# Interface replacements in a minibinder against a thioredoxin domain-containing protein

The target was a thioredoxin domain-containing protein from Eubacteriales.

Target sequence, possibly a single domain: MERLIGKQAPYFSMEALSADGEHFVRVALPDYAGKWLVLFFYPMDFTFVCPTELTAFSEHRETFRAAGAELLSVSTDSVYTHQAWQRNGLGGLGYPMAADQTLRVCADYGVLLEEEGVALRGLFLIDPEQKVRYSVIHDNNIGRNPEEVLRVLAALKTGGLCAAGWKAGEENLRPDISEREAPVLAGTAPVRIYTMPGCSYCRSVKEFLRQGGISYEEINLAEDKAGQAFMESRGYTGLPVTVIGAEEIVGYNMPRIKAALGLSGANEVK

Starting binder sequence: HKKKEEELEEEIEQLRLVKKSILSSLKRMKPEARLNVIKMYLGGRLPLIYKSFKNAESEKIKKVIEDLKKKLEEMEKELQ

The predicted pose of the binder on its target:
């Protein structure tokens, strides 16, 4: 299967049971332009695990909507089966149920169990520019957790990009740092940056430092044995690692880097 | 508060549409997938569907399900 993360979401156009459960409509990827989309697949209607997920997402639908996200569920059942299910046991959901009867959308998203003609429990977050930003696929025995999807959505929206090794903080990844009164200029604290070839976040931090006129020592881990030992001794697995005085900042964490340099507010980077 | 007769006719029509869509969908599947889906319906899914209807004990509802079951059994034999 091709990787979807970072790419344009595969196009879809499907018949669906409308959010109110009373009409058959057509839903297509372009309908969601400018919004976040939680697109999630489930194996089939009239089963045991699937209704627990569908109703759990329904119970959170207003939270998703407040976060600027729409919900869309997909199975290989027809819209007639979707409607019969809502009328006979499932109840109303408040978001559409799409019918992928040709199996094409499930296949394009890499969640088709071809021999079984059903979808895996795949879920995708698609951003307002229609790129896939998150995906998870569960074993069909294990229902998904809407609260985890909301956590990831919040992380994506706060502008805190998660480099490899990112550790989840609060919905606000970086608290406001009260401005230090200290007149210490950024160039008085030694700065080291541990990097590797081909690391784009490393390049971004170096460019920020360069544009700010901040001297730094670069330690290329592909060649520097002492740098490798430092990383191992700290257990750091993310890059870059930016050391500013006593602060050791893992990953692309510009708020912490700026704070450690004594840079915050309007007089940063000029 | 619908009349019981109207409710029953709505359920019969819902179920007929479900039946038609199931059979149509199966024809589009590869034989291995088709057989596995048929086995899921015969193995317990059909009762989950029809017993969810308010008028599941109606002979008309039972007849729609029995017709679907028979068609699925015939398709299963042809695929095995």
């Amino acid at each position: 299967m091709e990787r979807l993360i970072g790419k344009q979401a595969p196009y879809f156009s499907m018949e669906a049971l409308s959010a109110d459960g009373e009409h058959f409509v057509r839903v297509a990827l372009p309908d969601y332009a400018g919004k976040w989309l939680v697109l999630f697949f489930y194996p089939m209607d009239f089963t045991f695990v699937c209704p627990t997920e569908l109703t759990a997402f329904s119970e959170h639908r207003e939270t998703f909507r407040a976060a600027g996200a729409e919900l869309l569920s997909v199975s290989t059942d027809s819209v007639y089966t979707h409607q019969a299910w809502q009328r006979n046991g499932l109840g109303g959901l408040g978001y559409p149920m799409a019918a992928d009867q040709t199996l094409r959308v499930c296949a394009d998203y890499g969640v088709l169990l071809e021999e079984e003609g059903v979808a895996l429990r795949g879920l995708f977050l698609i951003d307002p520019e229609q790129k896939v930003r998150y995906s998870v696929i569960h074993d069909n025995n294990i229902g998904r957790n809407p609260e985890e999807v909301l956590r990831v959505l919040a992380a994506l929206k706060t502008g805190g990009l998660c480099a490899a090794g990112w550790k989840a903080g609060e919905e606000n990844l970086r608290p406001d740092i009260s401005e230090r009164e200290a007149p210490v200029l950024a160039g008085t604290a030694p700065v080291r940056i541990y990097t590797m070839p081909g690391c784009s976040y490393c390049r971004s931090v170096k460019e920020f430092l360069r544009q700010g006129g901040i001297s730094y020592e670069e330690i290329n881990l592909a060649e520097d044995k002492a740098g490798q030992a430092f990383m191992e001794s700290r257990g750091y697995t993310g890059l870059p690692v930016t050391v500013i005085g006593a602060e050791e900042i893992v990953g692309y964490n510009m708020p912490r880097i700026k704070a450690a340099l004594g840079l915050s507010g309007a007089n940063e980077v000029k | 508060h619908k009349k019981k007769e109207e409710e029953l006719e709505e359920e019969i029509e819902q179920l007929r549409l479900v039946k038609k869509s199931i059979l149509s969908s199966l024809k589009r599947m590869k034989p291995e997938a088709r057989l596995n889906v048929i086995k899921m319906y015969l193995g317990g899914r059909l009762p989950l569907i029809y017993k969810s209807f308010k008028n599941a004990e109606s002979e008309k509802i039972k007849k729609v399900i029995e017709d679907l079951k028979k068609k699925l059994e015939e398709m299963e034999k042809e695929l095995q």

All structures and binding effects were computed rather than measured, and they may be mistaken.

## F53I

The starting design served as the initial reference. The first candidate put isoleucine in place of binder Phe53, a loop residue resting against target Asn88. It came out far behind in the prediction. The binder could no longer be placed reliably, suggesting that a smaller, branched side chain could not supply the packing of the flat ring.

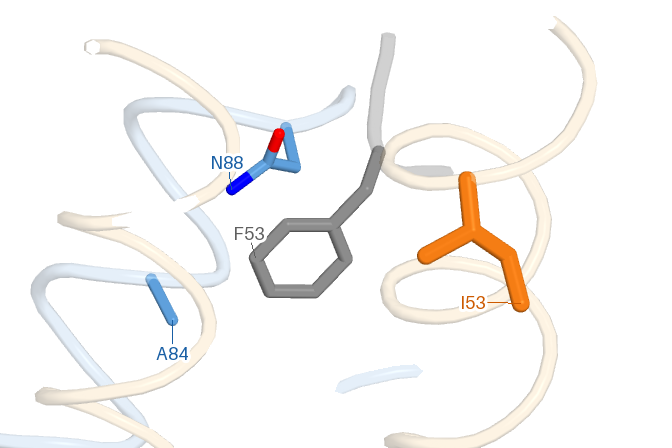
F53I overlaid on the reference pose near target Ala84 and Asn88, with the old side chain gray, the new one orange and target residues blue. Here and below, any dashes link polar atoms that lie close in one sampled model; some don't hold up in repeat predictions, and the text doesn't count them.

## E32D + L48F + I49Y + S52H

Binder Glu32, in helix 2, lay near the like-charged target Glu115. In helix 3, Leu48 and Ile49 touched target Phe48 and Phe46, respectively, and Ser52 hydrogen-bonded to the backbone of target Asn88. Replacing all four gave a large predicted loss. No dependable binding geometry emerged. Three new rings may have crowded helix 3, although no single replacement could be blamed.

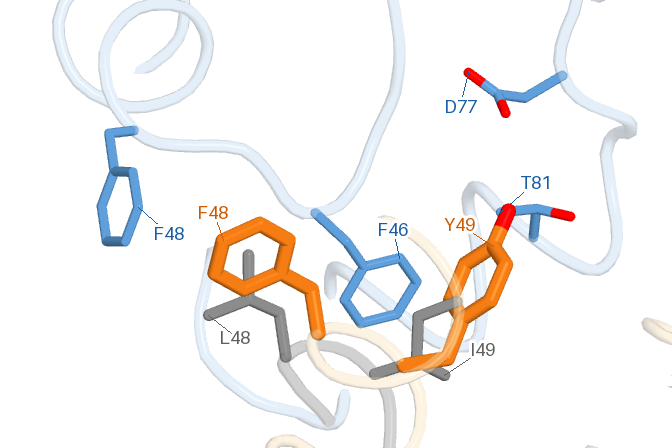
L48F and I49Y with target Phe46, Phe48, Asp77 and Thr81.

## S21T

Binder Ser21, in helix 1, formed a hydrogen bond with target Ser78. Threonine here was predicted to weaken binding greatly and left the binder's position uncertain. Because threonine keeps the hydroxyl, its extra methyl group probably either crowded the site or turned that hydroxyl away from its partner.

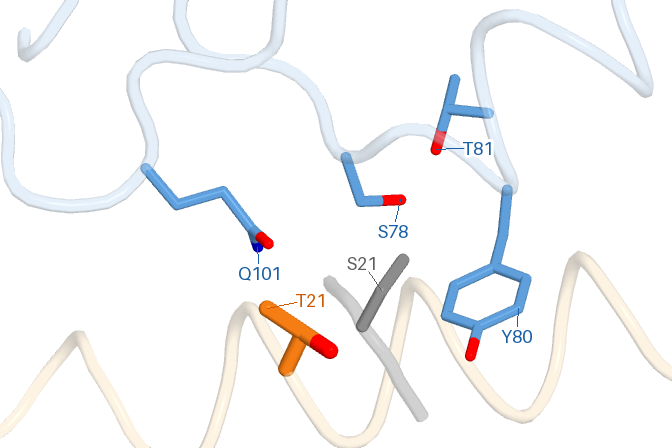
S21T overlaid on the reference pose beside target Ser78, Tyr80, Thr81 and Gln101.

## Q14D + K30N + V37L + F53T

Binder Gln14, in helix 1, hydrogen-bonded to target Asn88, which Phe53 also touched. Loop residue Lys30 formed a salt bridge with target Glu114, and Val37, in helix 2, grazed target Glu116 and Gly117. The candidate fell far behind in the prediction, with no trustworthy placement. Removing the Phe53 ring may have been enough, given the result for F53I.

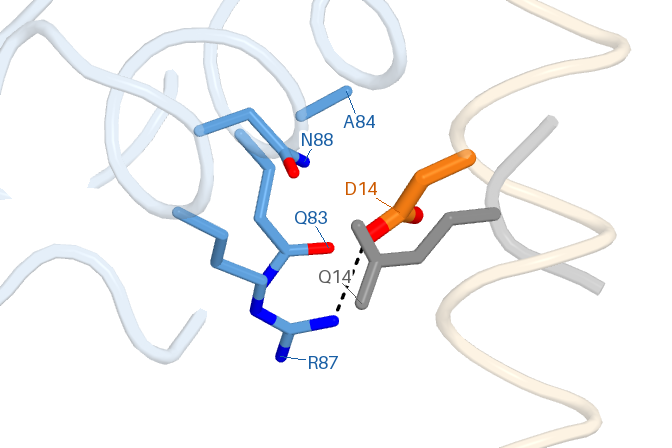
Q14D with target Gln83, Ala84, Arg87 and Asn88.

## S52Q

This candidate changed only binder Ser52, which lay against target Asn88 and bonded to its backbone. Glutamine was predicted to destabilize the complex severely, and its contacts could not be assigned. Its amide sits farther from the main chain than the serine hydroxyl and may have overshot the partner.

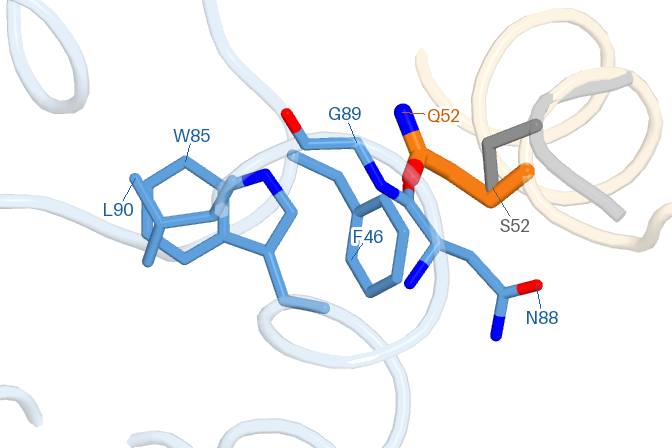
S52Q overlaid on the reference pose among target Phe46, Trp85, Asn88, Gly89 and Leu90.

## S21N + R28Y + I49L + K54Y

Binder Ser21 bonded to target Ser78, and Ile49 met target Phe46. Arg28 in helix 1 and Lys54 in a loop only brushed target Gln101 and Asn88, respectively. A large predicted loss followed their replacement, and the binder found no reliable position. As with S21T, enlarging residue 21 was a plausible cause, though it was not isolated here.

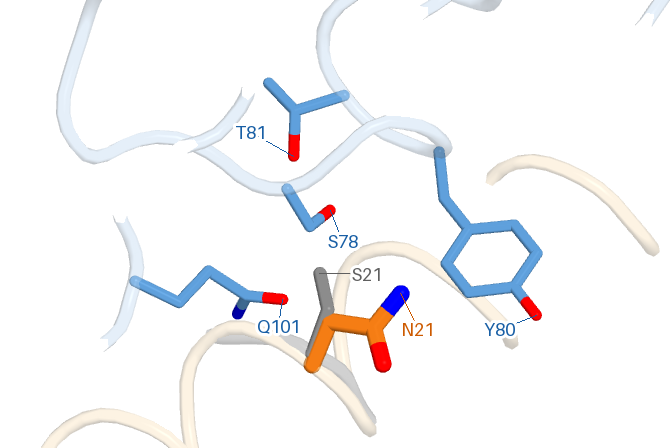
S21N overlaid on the reference pose near target Ser78, Tyr80, Thr81 and Gln101.

## S52E

Glutamate replaced binder Ser52, the helix 3 partner of the target Asn88 backbone. This candidate came out far behind in the prediction and had no well-defined binding mode. A charged carboxylate cannot donate a hydrogen bond as a hydroxyl can, and it may have been costly to bury near target Phe46.

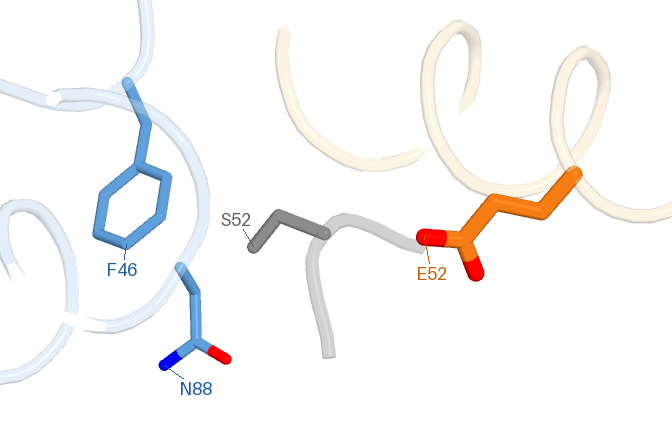
S52E overlaid on the reference pose beside target Phe46 and Asn88.

## V37Q

Binder Val37, in helix 2, made only marginal contact with target Glu116 and Gly117. Glutamine was predicted to strengthen binding greatly, and this candidate became the reference. Gln37 hydrogen-bonded to the backbone of both target residues. The likely explanation was that its longer, polar side chain reached peptide groups that valine could not bond to.

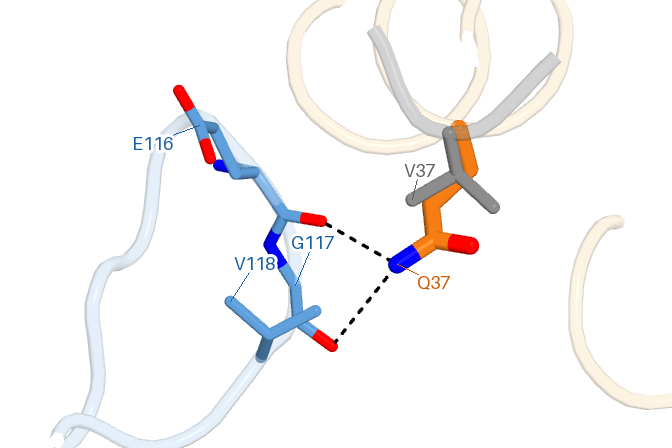
V37Q with target Glu116, Gly117 and Val118.

## K20A + M40Y + I49M + K60E

Binder Met40, in helix 2, lay against target Met44 and Glu116, and Ile49 against target Phe46. Lys20 in helix 1 and Lys60 in helix 4 had no lasting target contact. The candidate came out about level in the prediction and was not carried forward.

Tyr40 and Met49 kept the earlier packing, and Tyr40 added a hydrogen bond to target Glu116. Elsewhere, new contacts included binder Leu48 with target Thr47, while Ser52 lost its contact with target Phe46. Positions 40 and 49 appeared to tolerate these largely nonpolar alternatives, although opposing effects could have cancelled.

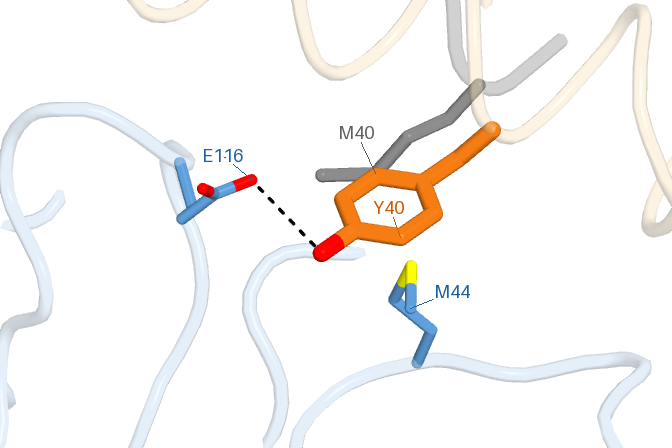
M40Y with target Met44 and Glu116.

## R45I

Binder Arg45, in helix 3, leaned on target Met44, hydrogen-bonded to the Asp45 backbone and formed a salt bridge with Asp77. Isoleucine produced a large predicted loss, leaving no credible docked arrangement. A short hydrocarbon offers neither the charge nor the hydrogen-bond donors of arginine, which probably anchored the binder to this acidic patch.

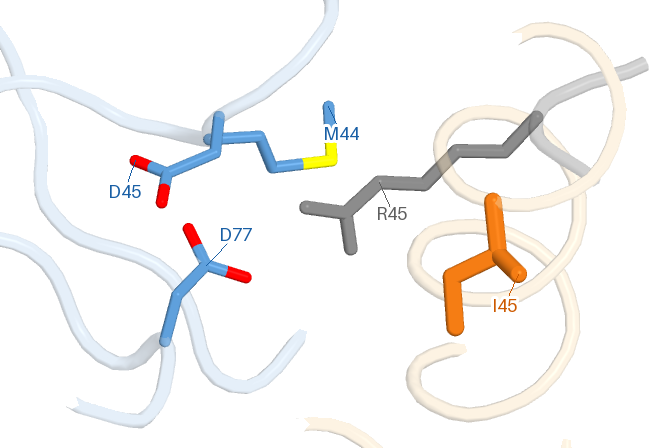
R45I overlaid on the reference pose near target Met44, Asp45 and Asp77.

## E11Q + Q14M + S24E + E32I

In binder helix 1, Glu11 skimmed target Asn88, Gln14 hydrogen-bonded to it, and Ser24 had no regular partner. Glu32, in helix 2, rested against target Glu115. Together the replacements gave a predicted gain, and all four joined V37Q in the new reference.

Gln11 took over the hydrogen bond to target Asn88, while Met14 settled against target Ala84 and Arg87. Ile32 kept the contact with target Glu115, presumably without the repulsion between two acids, and Glu24 stayed unengaged. Binder Phe53 gained contact with target Ala84, and Lys54 formed a backbone hydrogen bond to target Asn88, against which Ser52 no longer packed. The gain could not be assigned to any one replacement.

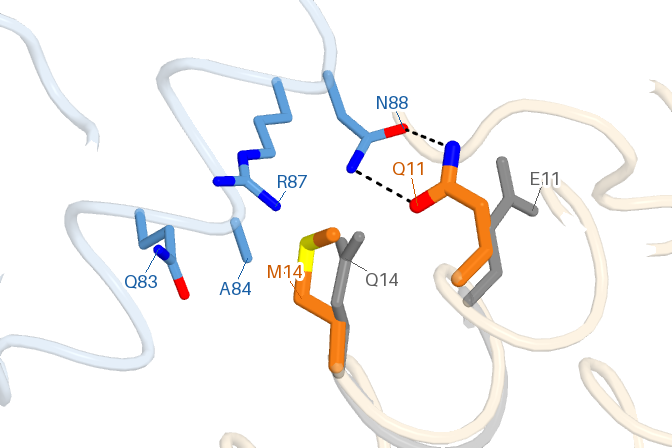
Q14M and E11Q with target Gln83, Ala84, Arg87 and Asn88.

## Q11M + M29E + K30R + I32M

Binder Gln11 bonded to target Asn88, and Ile32 touched target Glu115. In the binder loop, Met29 lightly met target Gly117, while Lys30 no longer held a consistent contact. The replacements were predicted to weaken binding sharply, and the binder's placement became unreliable. Losing the Gln11 amide or bringing Glu29 near the target's acidic stretch from Glu114 to Glu116 may have contributed.

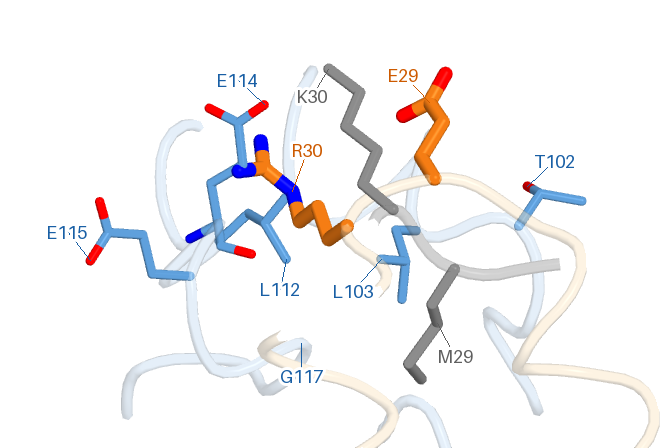
K30R and M29E overlaid on the reference pose near target Leu103, Glu114, Glu115 and Gly117.

## M40R

Arginine replaced binder Met40, which sat against target Met44 and Glu116. The prediction put this candidate far behind the reference. The binder adopted a different pose, with Arg40 bonding to the backbone of target Gln101 and touching Leu103. Since tyrosine had been accommodated in an earlier combination, charge seemed a likelier problem than size beside the nonpolar target Met44.

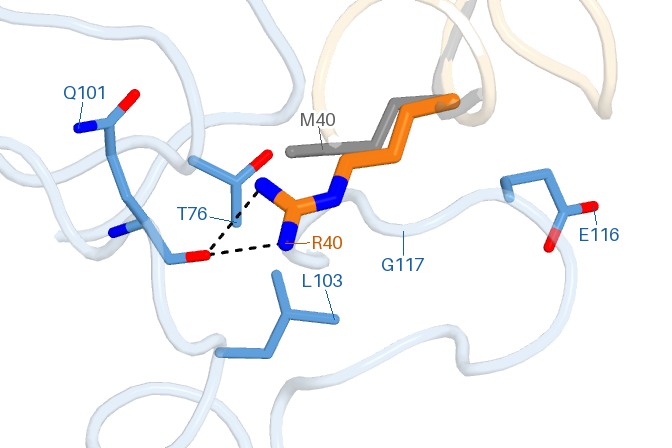
M40R with the reference binder overlaid on the candidate's pose, near target Gln101, Leu103, Glu116 and Gly117.

## M14L + R28W + R45Q + I49Y

Binder Met14 contacted target Ala84 and Arg87, Arg28 grazed target Gln101, Arg45 paired with target Asp77, and Ile49 met target Phe46. This combination was predicted to destabilize the complex greatly.

Leu14 lay against target Tyr80, Gln83 and Ala84, Trp28 found no stable partner, and Tyr49 stayed on target Phe46. Gln45 still touched target Met44 and bonded to the backbone of Phe46 instead of Asp45, but the salt bridge was gone. That loss was a likely contributor, consistent with R45I.

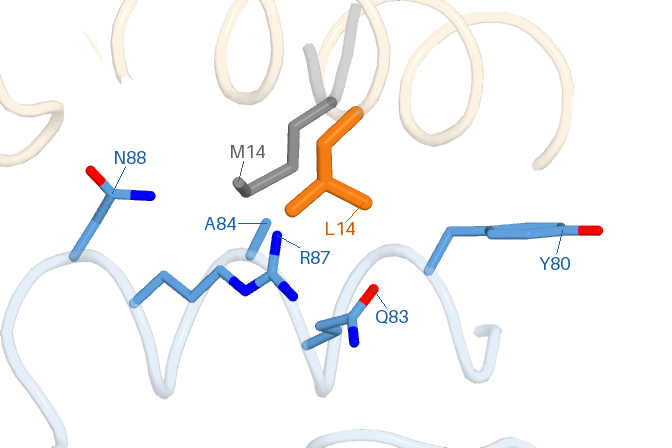
M14L with target Tyr80, Gln83, Ala84, Arg87 and Asn88.

## L17P + Y41F + S52T + K54E

Binder Leu17, in helix 1, rested on target Tyr80, and Tyr41, in helix 2, just reached target Asp77. Ser52 touched target Phe46, and Lys54 made its backbone hydrogen bond to target Asn88. The result was a large predicted loss.

Pro17 still met target Tyr80 and Thr52 touched target Asn88, but Phe41 and Glu54 were disengaged. Despite new contacts elsewhere, binder Gln37 lost its bond to target Gly117, and Phe53 left target Ala84. Proline, which lacks a backbone NH, may have distorted helix 1, though its effect was not tested alone.

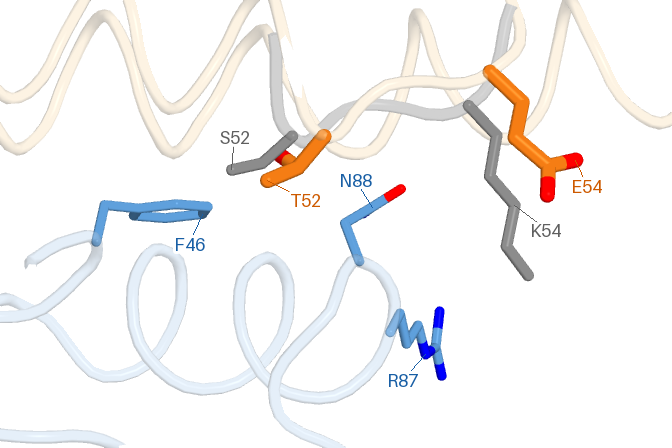
S52T and K54E with target Phe46, Arg87 and Asn88.

## H1S

Serine replaced His1, at the binder's amino terminus, which had no persistent contact with the target. Predicted binding was essentially unchanged, and the reference was retained. Ser1 was equally uninvolved, as expected far from the interface. Binder Phe53 lost contact with target Ala84, for no evident local reason.

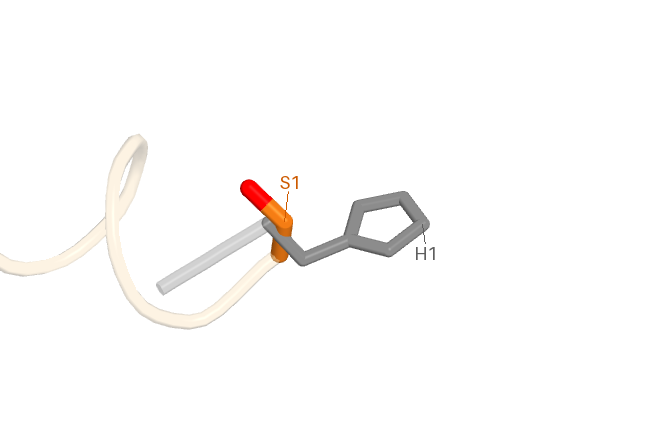
H1S, with no target residue near enough to be drawn.

## Q11N + L17V + V18L + S52F

In binder helix 1, Gln11 bonded to target Asn88, while Leu17 and Val18 both lay against target Tyr80. Ser52 contacted target Phe46. The candidate finished far behind in the prediction.

The shorter Asn11 scarcely reached target Asn88. Val17 remained on target Tyr80, now joined by binder Ser21, and Leu18 shifted to target Thr81. Phe52 spread across target Phe46, Asn88 and Gly89. The lost hydrogen bond or the rearranged packing may have outweighed the added contacts, but their effects could not be separated.

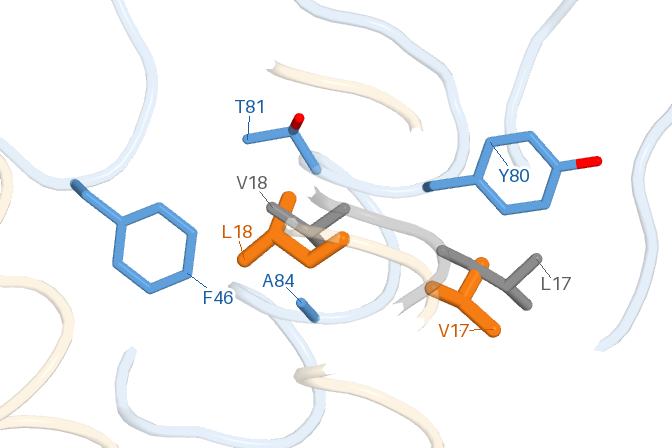
V18L and L17V with target Phe46, Tyr80, Thr81 and Ala84.

## E11Q + Q14M + S24E + E32I + V37Q

The best design overall carried these five replacements. It came out far ahead of the starting design in the prediction, and its interface was modelled with confidence.

Final binder sequence: HKKKEEELEEQIEMLRLVKKSILESLKRMKPIARLNQIKMYLGGRLPLIYKSFKNAESEKIKKVIEDLKKKLEEMEKELQ

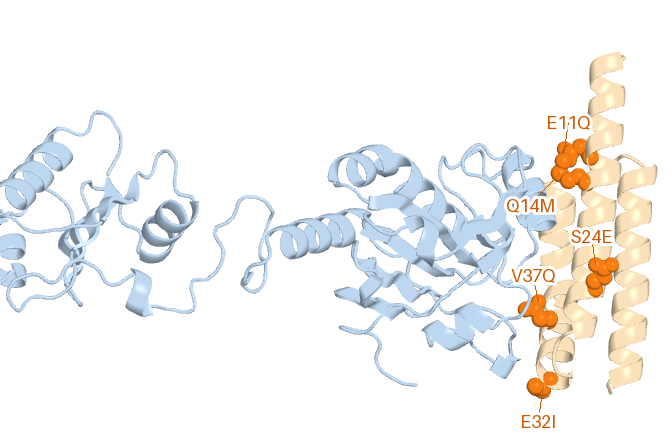
The whole final complex, with the target pale blue, the binder pale orange and side chains that differ from the start as orange spheres.

The predictions most clearly favored glutamine at binder position 37, bonding to the backbone of target Glu116 and Gly117. Single replacements also supported keeping Arg45 against target Asp77, small serines at 21 and 52, an aromatic ring at 53, and an uncharged packing residue such as methionine at 40.

As a group, the predictions favored Gln11 reaching target Asn88, Met14 on target Ala84 and Arg87, and nonpolar Ile32 beside target Glu115. Hydrophobic binder residues covered the target's aromatic rings, with Leu17 and Val18 on Tyr80, Leu48 on Phe48, and Ile49 on Phe46. Binder Asn36 and Lys54 added hydrogen bonds to target Glu115 and Asn88, respectively.

The predictions disfavored enlarging either serine, removing the charge at 45 or the ring at 53, and placing arginine at 40. Proline within helix 1 and loss of the Gln11 hydrogen bond were also suspect, although both were seen only alongside other replacements.